The binder covers a broad surface on the sigma subunit of an AP complex from Wallemia. At its center is an oily helical patch, flanked by charged loops, and to one side lies the exposed edge of a strand near the target's C-terminus. The binder is an 82-residue miniprotein with four helices and a short N-terminal strand.

Target sequence: MIESILIFNQQGKPRIIKNYDDKINKSELIKESYNLIKDRKDVCNFINQGQYTLVYRNYATLYFCLLINQQESLLASLDLIHVLVESLDKLFESVCELDLIFNFDKVHLLIDQFVQGGLVIETNVNQIVSSCEFSSSFVYIY

Starting binder sequence: MEFTLSREEIEKILAQLGEKYGVPPDDIISEFRKIVKKNKSRHERWRAGRKLYRKADSPKMKKALLELAEMILELFLFKQLQ

The two are predicted to dock like this:
């Protein structure tokens, strides 16, 4: 199971938080994940956190993280980060932090085409992007 | 699940940003709506908003727009969990 999907910048500011476990505190998760990742110099892209594993990659100015339980494969989780990054790159043509800040609603819709309830439901990048393009916005500003 | 900011909530944020950056609140929300305008075409990509932000007239307006977007994002990320 994927327990959470996080994207944050080099300063630890969250850009995306998808939380599939209600027991997880978002603010604490972001702070802990950032502190664990920001100063790492090794090649290991995962960190054990008891019953969970934090799997991450750096892409441009952003950290892409999956919090997974013991049922989820580490190698499959790294591949899922690649799928997410590639899907965002197709949606935005070379995704950048501004895209996540201004279009966070579309990014959440994209993630919903990829993962639902902590379960991977699609891994085909073209299908993820196509399905997202049919989705309606859920953000209203009056 | 819908995420909504009321008129009162957005007006308070715009007044704060307008004072902070010396930019009219009505100009901030007008430019912001252009940047986040939703396109329903299957062939459009979301990068158009990025281009509009980069073309904004002044550094003060850019700072106000960016901070508005970040404040809305923070409200979305933390309010939606209830």
């Amino acid at each position: 199971m994927i327990e959470s999907i996080l994207i944050f910048n080099q300063q630890g500011k969250p850009r995306i938080i998808k939380n599939y476990d209600d027991k997880i505190n978002k603010s604490e998760l972001i702070k802990e994940s950032y502190n664990l990742i920001k100063d790492r110099k090794d090649v290991c892209n995962f960190i054990n956190q008891g019953q969970y594993t934090l799997v991450y990659r750096n892409y441009a100015t952003l950290y892409f993280c999956l919090l997974i339980n013991q049922q989820e494969s580490l190698l499959a989780s790294l591949d899922l980060i690649h799928v997410l990054v590639e899907s965002l790159d197709k949606l935005f043509e070379s995704v950048c932090e501004l895209d996540l800040i201004f279009n966070f609603d579309k990014v959440h819709l994209l993630i919903d085409q990829f993962v639902q309830g902590g379960l991977v439901i699609e891994t085909n990048v073209n299908q993820i992007v196509s399905s997202c393009e049919f989705s309606s916005s859920f953000v209203y500003i009056y | 699940m819908e995420f909504t900011l009321s008129r009162e909530e957005i007006e308070k944020i715009l007044a704060q940003l307008g004072e902070k950056y010396g930019v009219p609140p009505d100009d901030i929300i007008s430019e912001f709506r252009k940047i986040v305008k939703k396109n329903k075409s299957r062939h459009e990509r979301w990068r158009a908003g990025r281009k509009l932000y980069r073309k904004a007239d002044s550094p003060k307006m850019k700072k106000a727009l960016l901070e508005l977007a970040e404040m809305i994002l923070e409200l979305f990320l933390f309010k939606q969990l209830q």

All structures and outcomes here are computed by a structural model, so they are plausible but untested. Each variant makes substitutions in the binder and is compared with the baseline, the best design up to that point.

## Positions 5, 33 and 78

What happens with L5Y, R33N and F78M? The variant ranks worse. In the binder's strand, L5 makes backbone hydrogen bonds to target Y140 and Y142, whereas Y5 only rests against I141. The shorter N33 loses arginine's bond to the target's Y142 backbone, and M78 gives up phenylalanine's packing on target P14, I17, K26 and S27. Any of these losses could contribute.

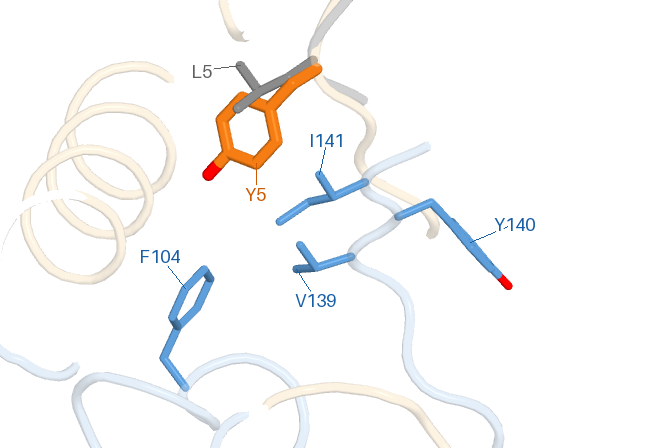
L5Y near target V139, Y140 and I141, with the old side chain gray, the new one orange and target residues blue. In every panel, a dashed line is a polar contact in that particular model; some don't hold up in repeat predictions, and the text doesn't count them.

## Positions 10, 65 and 76

How do I10M, L65Y and F76W fare? By the model, this variant is far less likely to bind. In the baseline, I10 touches target I141, L65 grazes F102, and F76 on the fourth helix lies against target F104, H108 and F138. The larger rings might crowd the interface, but there is no reliable pose to check.

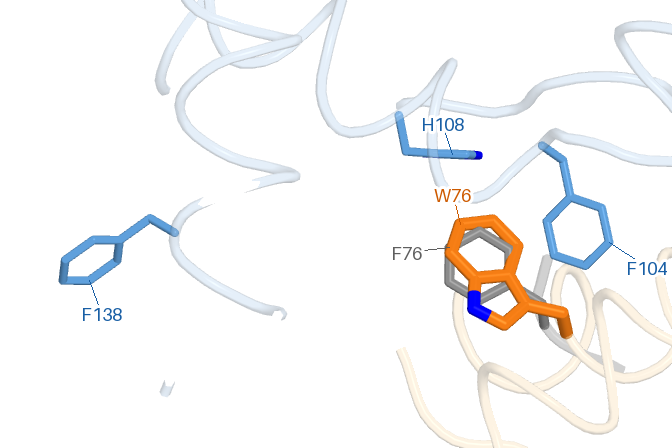
F76W beside target F104, H108 and F138.

## Positions 2, 50 and 54

What follows from E2S, R50F and R54N? The variant is expected to be a weaker binder. R50, on the third helix, hydrogen-bonds to the backbone of target F92, E93 and S94 and forms a salt bridge with D99. Phenylalanine can do neither and finds no lasting contact, making it the likeliest cause. N54 loses only a light touch on target C96 and L98, while S2 still meets Y140.

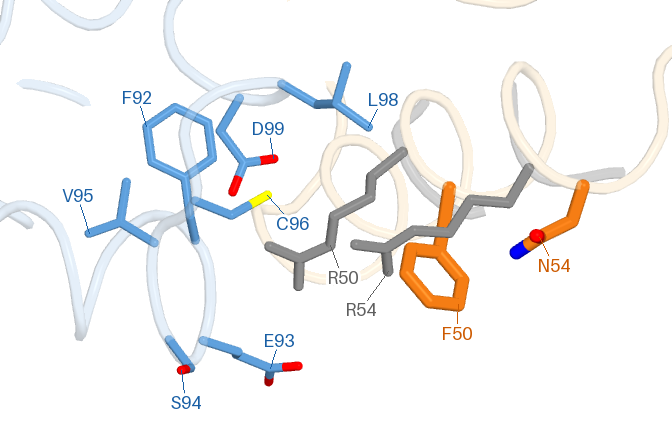
R50F and R54N beside the target stretch from F92 to D99.

## Positions 38, 47 and 81

Where do K38T, R47L and L81I leave the design? It ranks far worse, with no dependable placement on the target. The substitutions remove the charges behind two salt bridges, binder K38 to target D105 and binder R47 to target E93, while L81 has no stable contact to lose. Their separate effects are unknown.

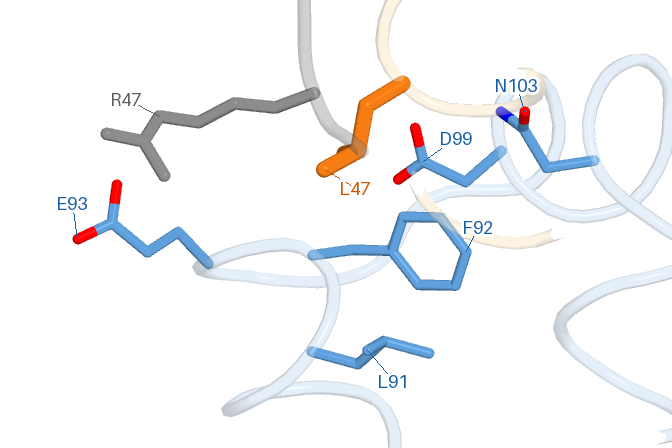
R47L near target F92 and E93, with the variant laid onto the baseline pose.

## Positions 38, 69 and 76

What about K38Y, A69L and F76S? The model predicts much weaker binding and cannot place the binder with confidence. A69 sits against target F102, where leucine may lack room. Serine removes the ring that meets target F104, H108 and F138, and tyrosine cannot replace lysine's salt bridge to target D105.

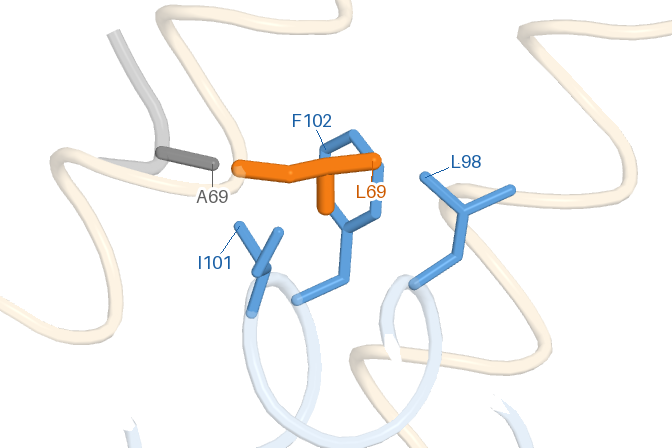
A69L near target L98, I101 and F102, with the variant laid onto the baseline pose.

## Positions 36, 50 and 70

How does the design respond to V36W, R50L and E70Y? It falls far down the ranking, and its pose is uncertain. Tryptophan adds considerable bulk where V36 touches target F102. Leucine cannot make the polar bonds of R50, and tyrosine removes the charge that pairs E70 with target R15.

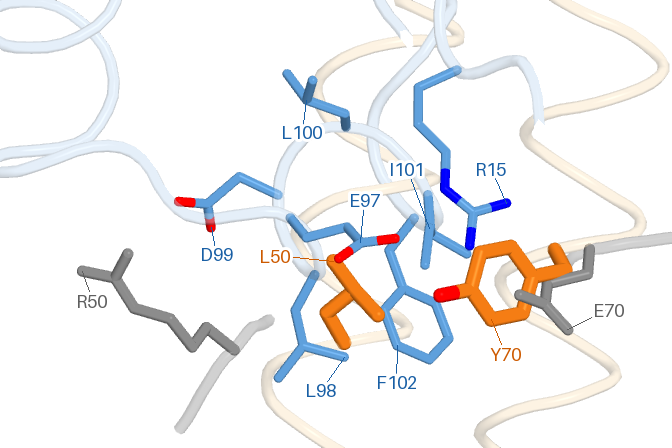
R50L and E70Y near target R15, D99 and I101, with the variant laid onto the baseline pose.

## Positions 38, 47 and 50

What do K38R, R47L and R50Y do together? They make binding far less likely, by the model. The binder shifts: Y50 lies on target F102 instead of bonding to the F92–S94 stretch, L47 only brushes N103, and R38 has no lasting partner. Binder F32 and I35 also leave target F102. The loss of R50's polar anchor may be what lets the binder move.

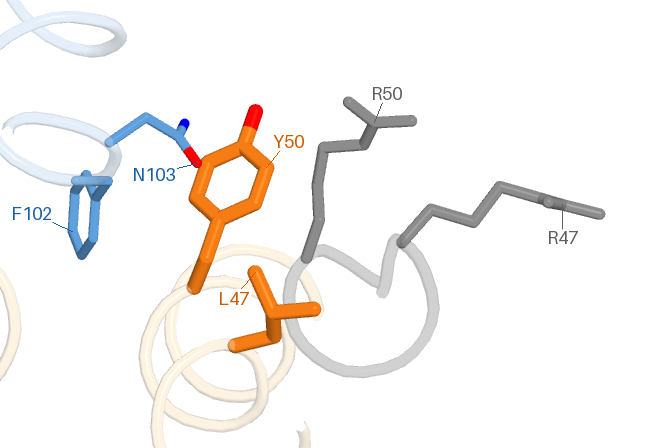
R50Y and R47L near target F102 and N103, with the old binder laid onto the new pose.

## Positions 7, 54 and 77

What is the effect of R7K, R54F and L77I? The variant ranks better and becomes the baseline, so all three carry forward. R54 only skims target C96 and L98, but F54 packs against L98, a plausible gain from matching two nonpolar side chains. I77 keeps target P14 and adds R15, giving up leucine's contacts with I16, I17 and K26. K7, like the arginine, hardly reaches target Y142. No substitution can be credited alone.

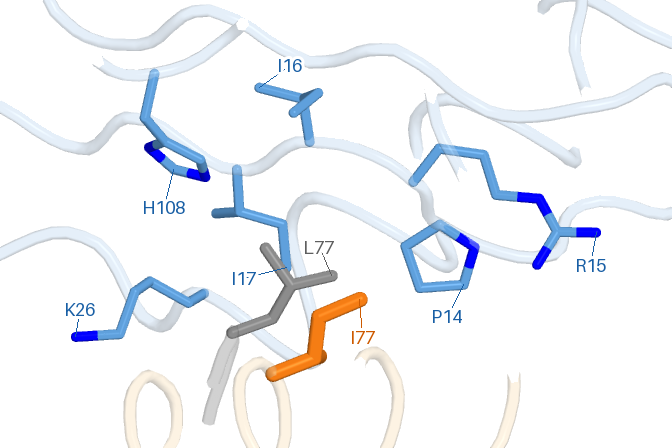
L77I among target P14, R15, I16, I17 and K26.

## Positions 38, 53 and 66

What comes of K38R, Y53W and L66H? The ranking is about the same, and the baseline stays. W53 covers target L98 and F102 as tyrosine does, which suggests room for either ring. H66 meets target L98 in place of I101, which binder L73 now touches. Position 38 has no firm contact in this baseline, with lysine or arginine.

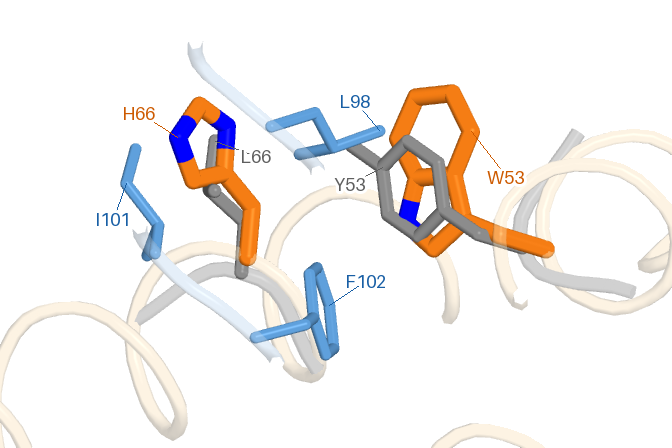
Y53W and L66H beside target L98, I101 and F102.

## Positions 2, 3 and 80

How do E2S, F3S and Q80G turn out? The variant is expected to be a much weaker binder, and its pose moves. F3 pairs through its backbone with target F138 and Y140 and packs on V139. S2 and S3 both lose touch, and binder L5 loses its bond to target Y140. Serine favors strands less than phenylalanine and buries less surface, which may explain this. G80 also drops glutamine's hydrogen bonds to target I17 and K26.

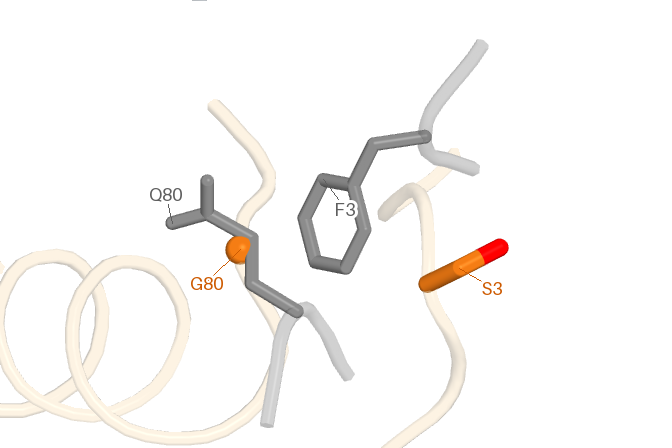
F3S and Q80G, with the old binder laid onto the new pose and no target residue close enough to draw.

## Positions 4, 76 and 77

What do T4W, F76V and I77W bring? A far worse ranking, without a trustworthy pose. Tryptophans replace compact side chains at T4, against target Y140 and Y142, and at I77, against target P14 and R15. Valine removes the ring beside target F104. Both crowding and lost packing are possible.

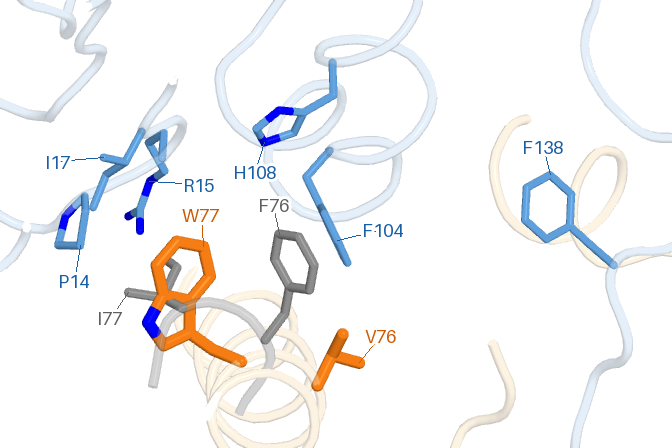
I77W and F76V near target P14, R15, F104, H108 and F138.

## Positions 2, 38 and 76

What changes with E2Q, K38R and F76I? Predicted binding is much weaker. I76 keeps target F104 but misses H108 and F138. Binder F3 abandons its strand pairing and settles on target F104, D105 and H108, perhaps filling space left by the ring at 76. Q2 leaves target Y140 and just grazes S137, while R38 remains unengaged.

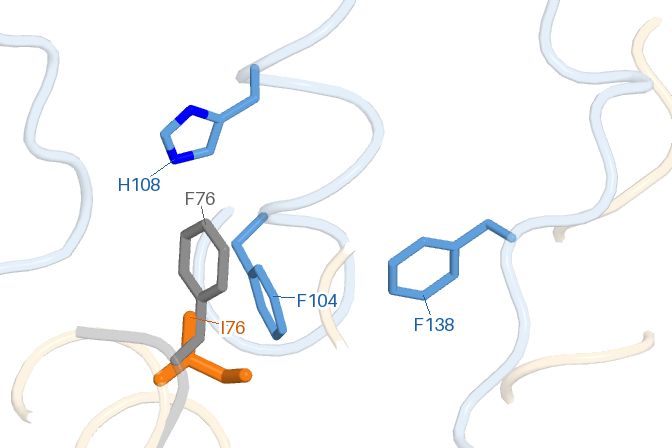
F76I beside target F104, H108 and F138.

## Positions 32, 70 and 73

How does the model judge F32L, E70S and L73F? It finds the variant far less likely to bind and gives no convincing pose. Leucine shrinks the side chain spanning target F102 and I141, and serine cannot form E70's salt bridge to target R15. Phenylalanine may be too large where L73 fits against target R15 and F104.

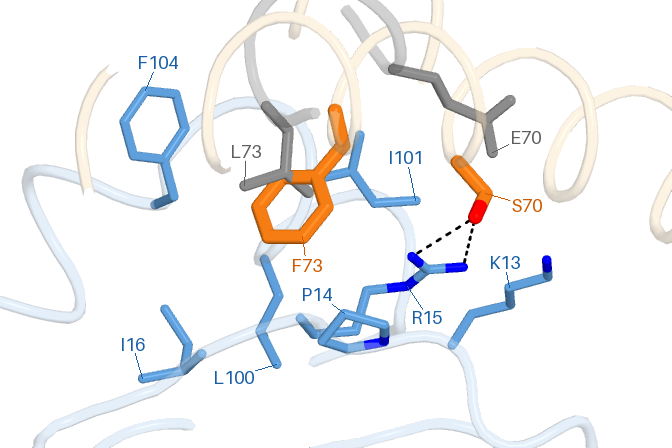
L73F and E70S near target R15, I101 and F104.

## Positions 40, 70 and 76

What results from K40E, E70I and F76H? The variant ranks roughly level, so the baseline is unchanged. H76 keeps target F104 and F138, though not H108, suggesting that a flat ring of similar size can stand in for phenylalanine. I70 still packs on target I101 without the R15 salt bridge, so that bridge appears dispensable here. Neither residue at 40 holds a target contact.

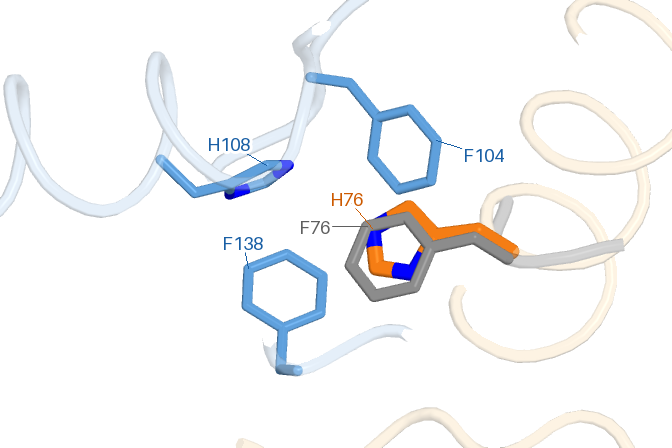
F76H beside target F104, H108 and F138.

## Positions 35, 36 and 47

Where do I35L, V36T and R47L lead? The variant is more likely to bind, by the model, and becomes the baseline with all three retained. L47 gives up the salt bridge to target E93 but still packs on F92 and E93. L35 keeps target F102, while T36 loses valine's contacts with F102 and K106. Binder W46 gains target L110, so better nonpolar packing may be involved, though the contacts do not settle it. R47L also appears in two variants that rank far worse, so its companions or the baseline evidently matter.

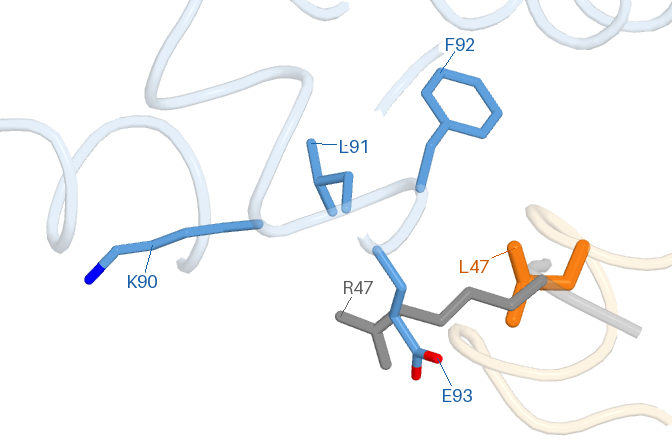
R47L beside target L91, F92 and E93.

## Positions 32, 42 and 66

How do F32H, R42Y and L66F compare? They rank far worse. The more polar H32 loses target F102 and scarcely touches I141. R42 forms a salt bridge with target E133 and a hydrogen bond to the V129 backbone, whereas Y42 merely packs on K106 and E133. Binder W46 also loses target L110 and C132. These losses seem to outweigh F66 reaching target L98 as well as I101.

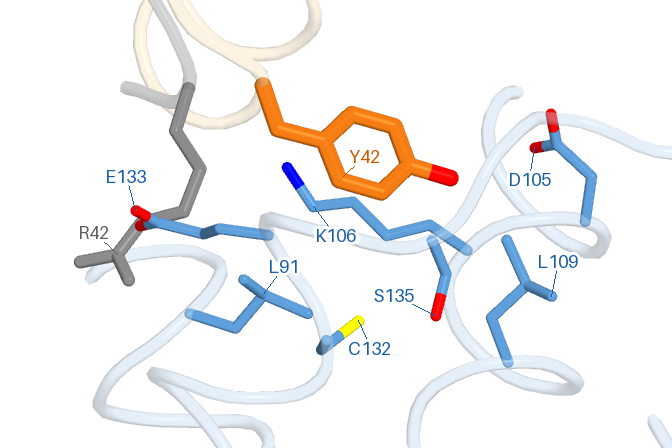
R42Y near target L91, K106 and E133.

## Positions 5, 70 and 80

What is predicted for L5F, E70L and Q80L? Much weaker binding, with no secure pose. E70 now pairs with target K13 and R15, and Q80 bonds to the target's I17 backbone, roles a leucine side chain cannot fill. Since isoleucine at 70 is tolerated in an earlier variant, the ring at strand position 5 or the loss of glutamine may matter more.

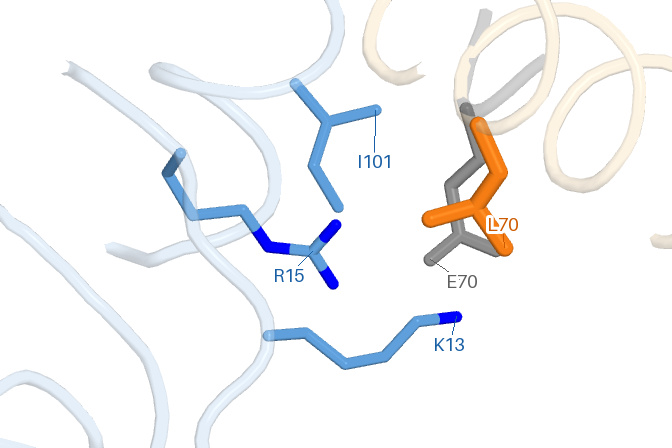
E70L near target K13, R15 and I101, with the variant laid onto the baseline pose.

## Positions 66, 72 and 76

What happens with L66R, I72A and F76E? The variant is far less likely to bind, by the model, and its placement is unresolved. L66 packs on target I101, and I72 and F76 on target F104. Introducing two charges and trimming I72 probably spoils the match with this oily surface.

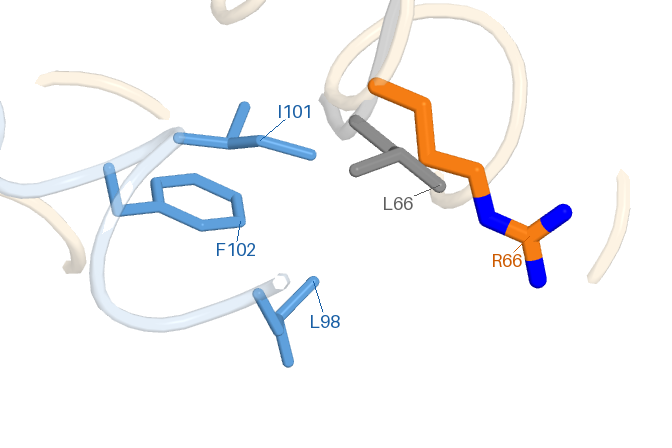
L66R near target L98, I101 and F102, with the variant laid onto the baseline pose.

## What the predictions favor

The best design carries R7K, I35L, V36T, R47L, R54F and L77I. It ranks better than the start, and its interface is predicted with confidence.

Final binder sequence: MEFTLSKEEIEKILAQLGEKYGVPPDDIISEFRKLTKKNKSRHERWLAGRKLYFKADSPKMKKALLELAEMILELFIFKQLQ

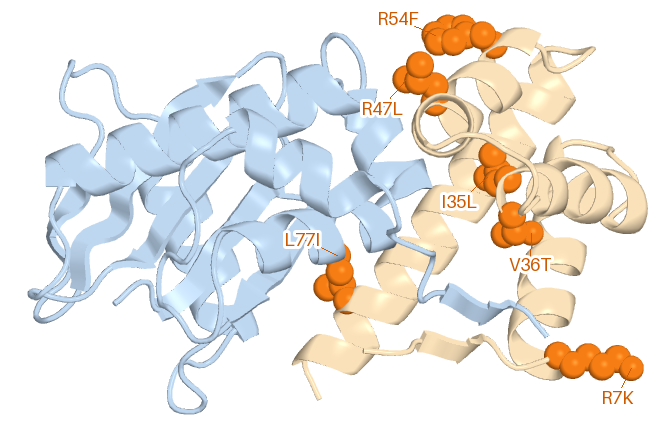
The final complex, with the target pale blue, the binder pale orange and side chains that differ from the start as orange spheres.

Because substitutions come in groups, each preference is an inference. The predictions favor nonpolar cover over target L98, I101, F102 and F104: rings at binder positions 32, 53 and 54, aliphatic side chains at 35, 66, 72 and 73, and a small one at 69. Position 76 suits phenylalanine, with histidine tolerated. Binder W46 packs among target L91, F92 and L110, and leucine can serve beside it at 47.

Around this center, the model favors arginine at binder position 50 for target D99 and the nearby backbone, arginine at 42 for target E133, and glutamine at 80 for the target's I17 backbone. Binder F3 and L5 keep the strand paired with target F138, Y140 and Y142. The charges at binder positions 47 and 70 appear less essential.

The changes to avoid are those that disturb the strand pairing, replace R50 with an uncharged side chain, shrink the ring at 32, put tryptophan or a side chain without a ring at 76, or add charge against the oily patch.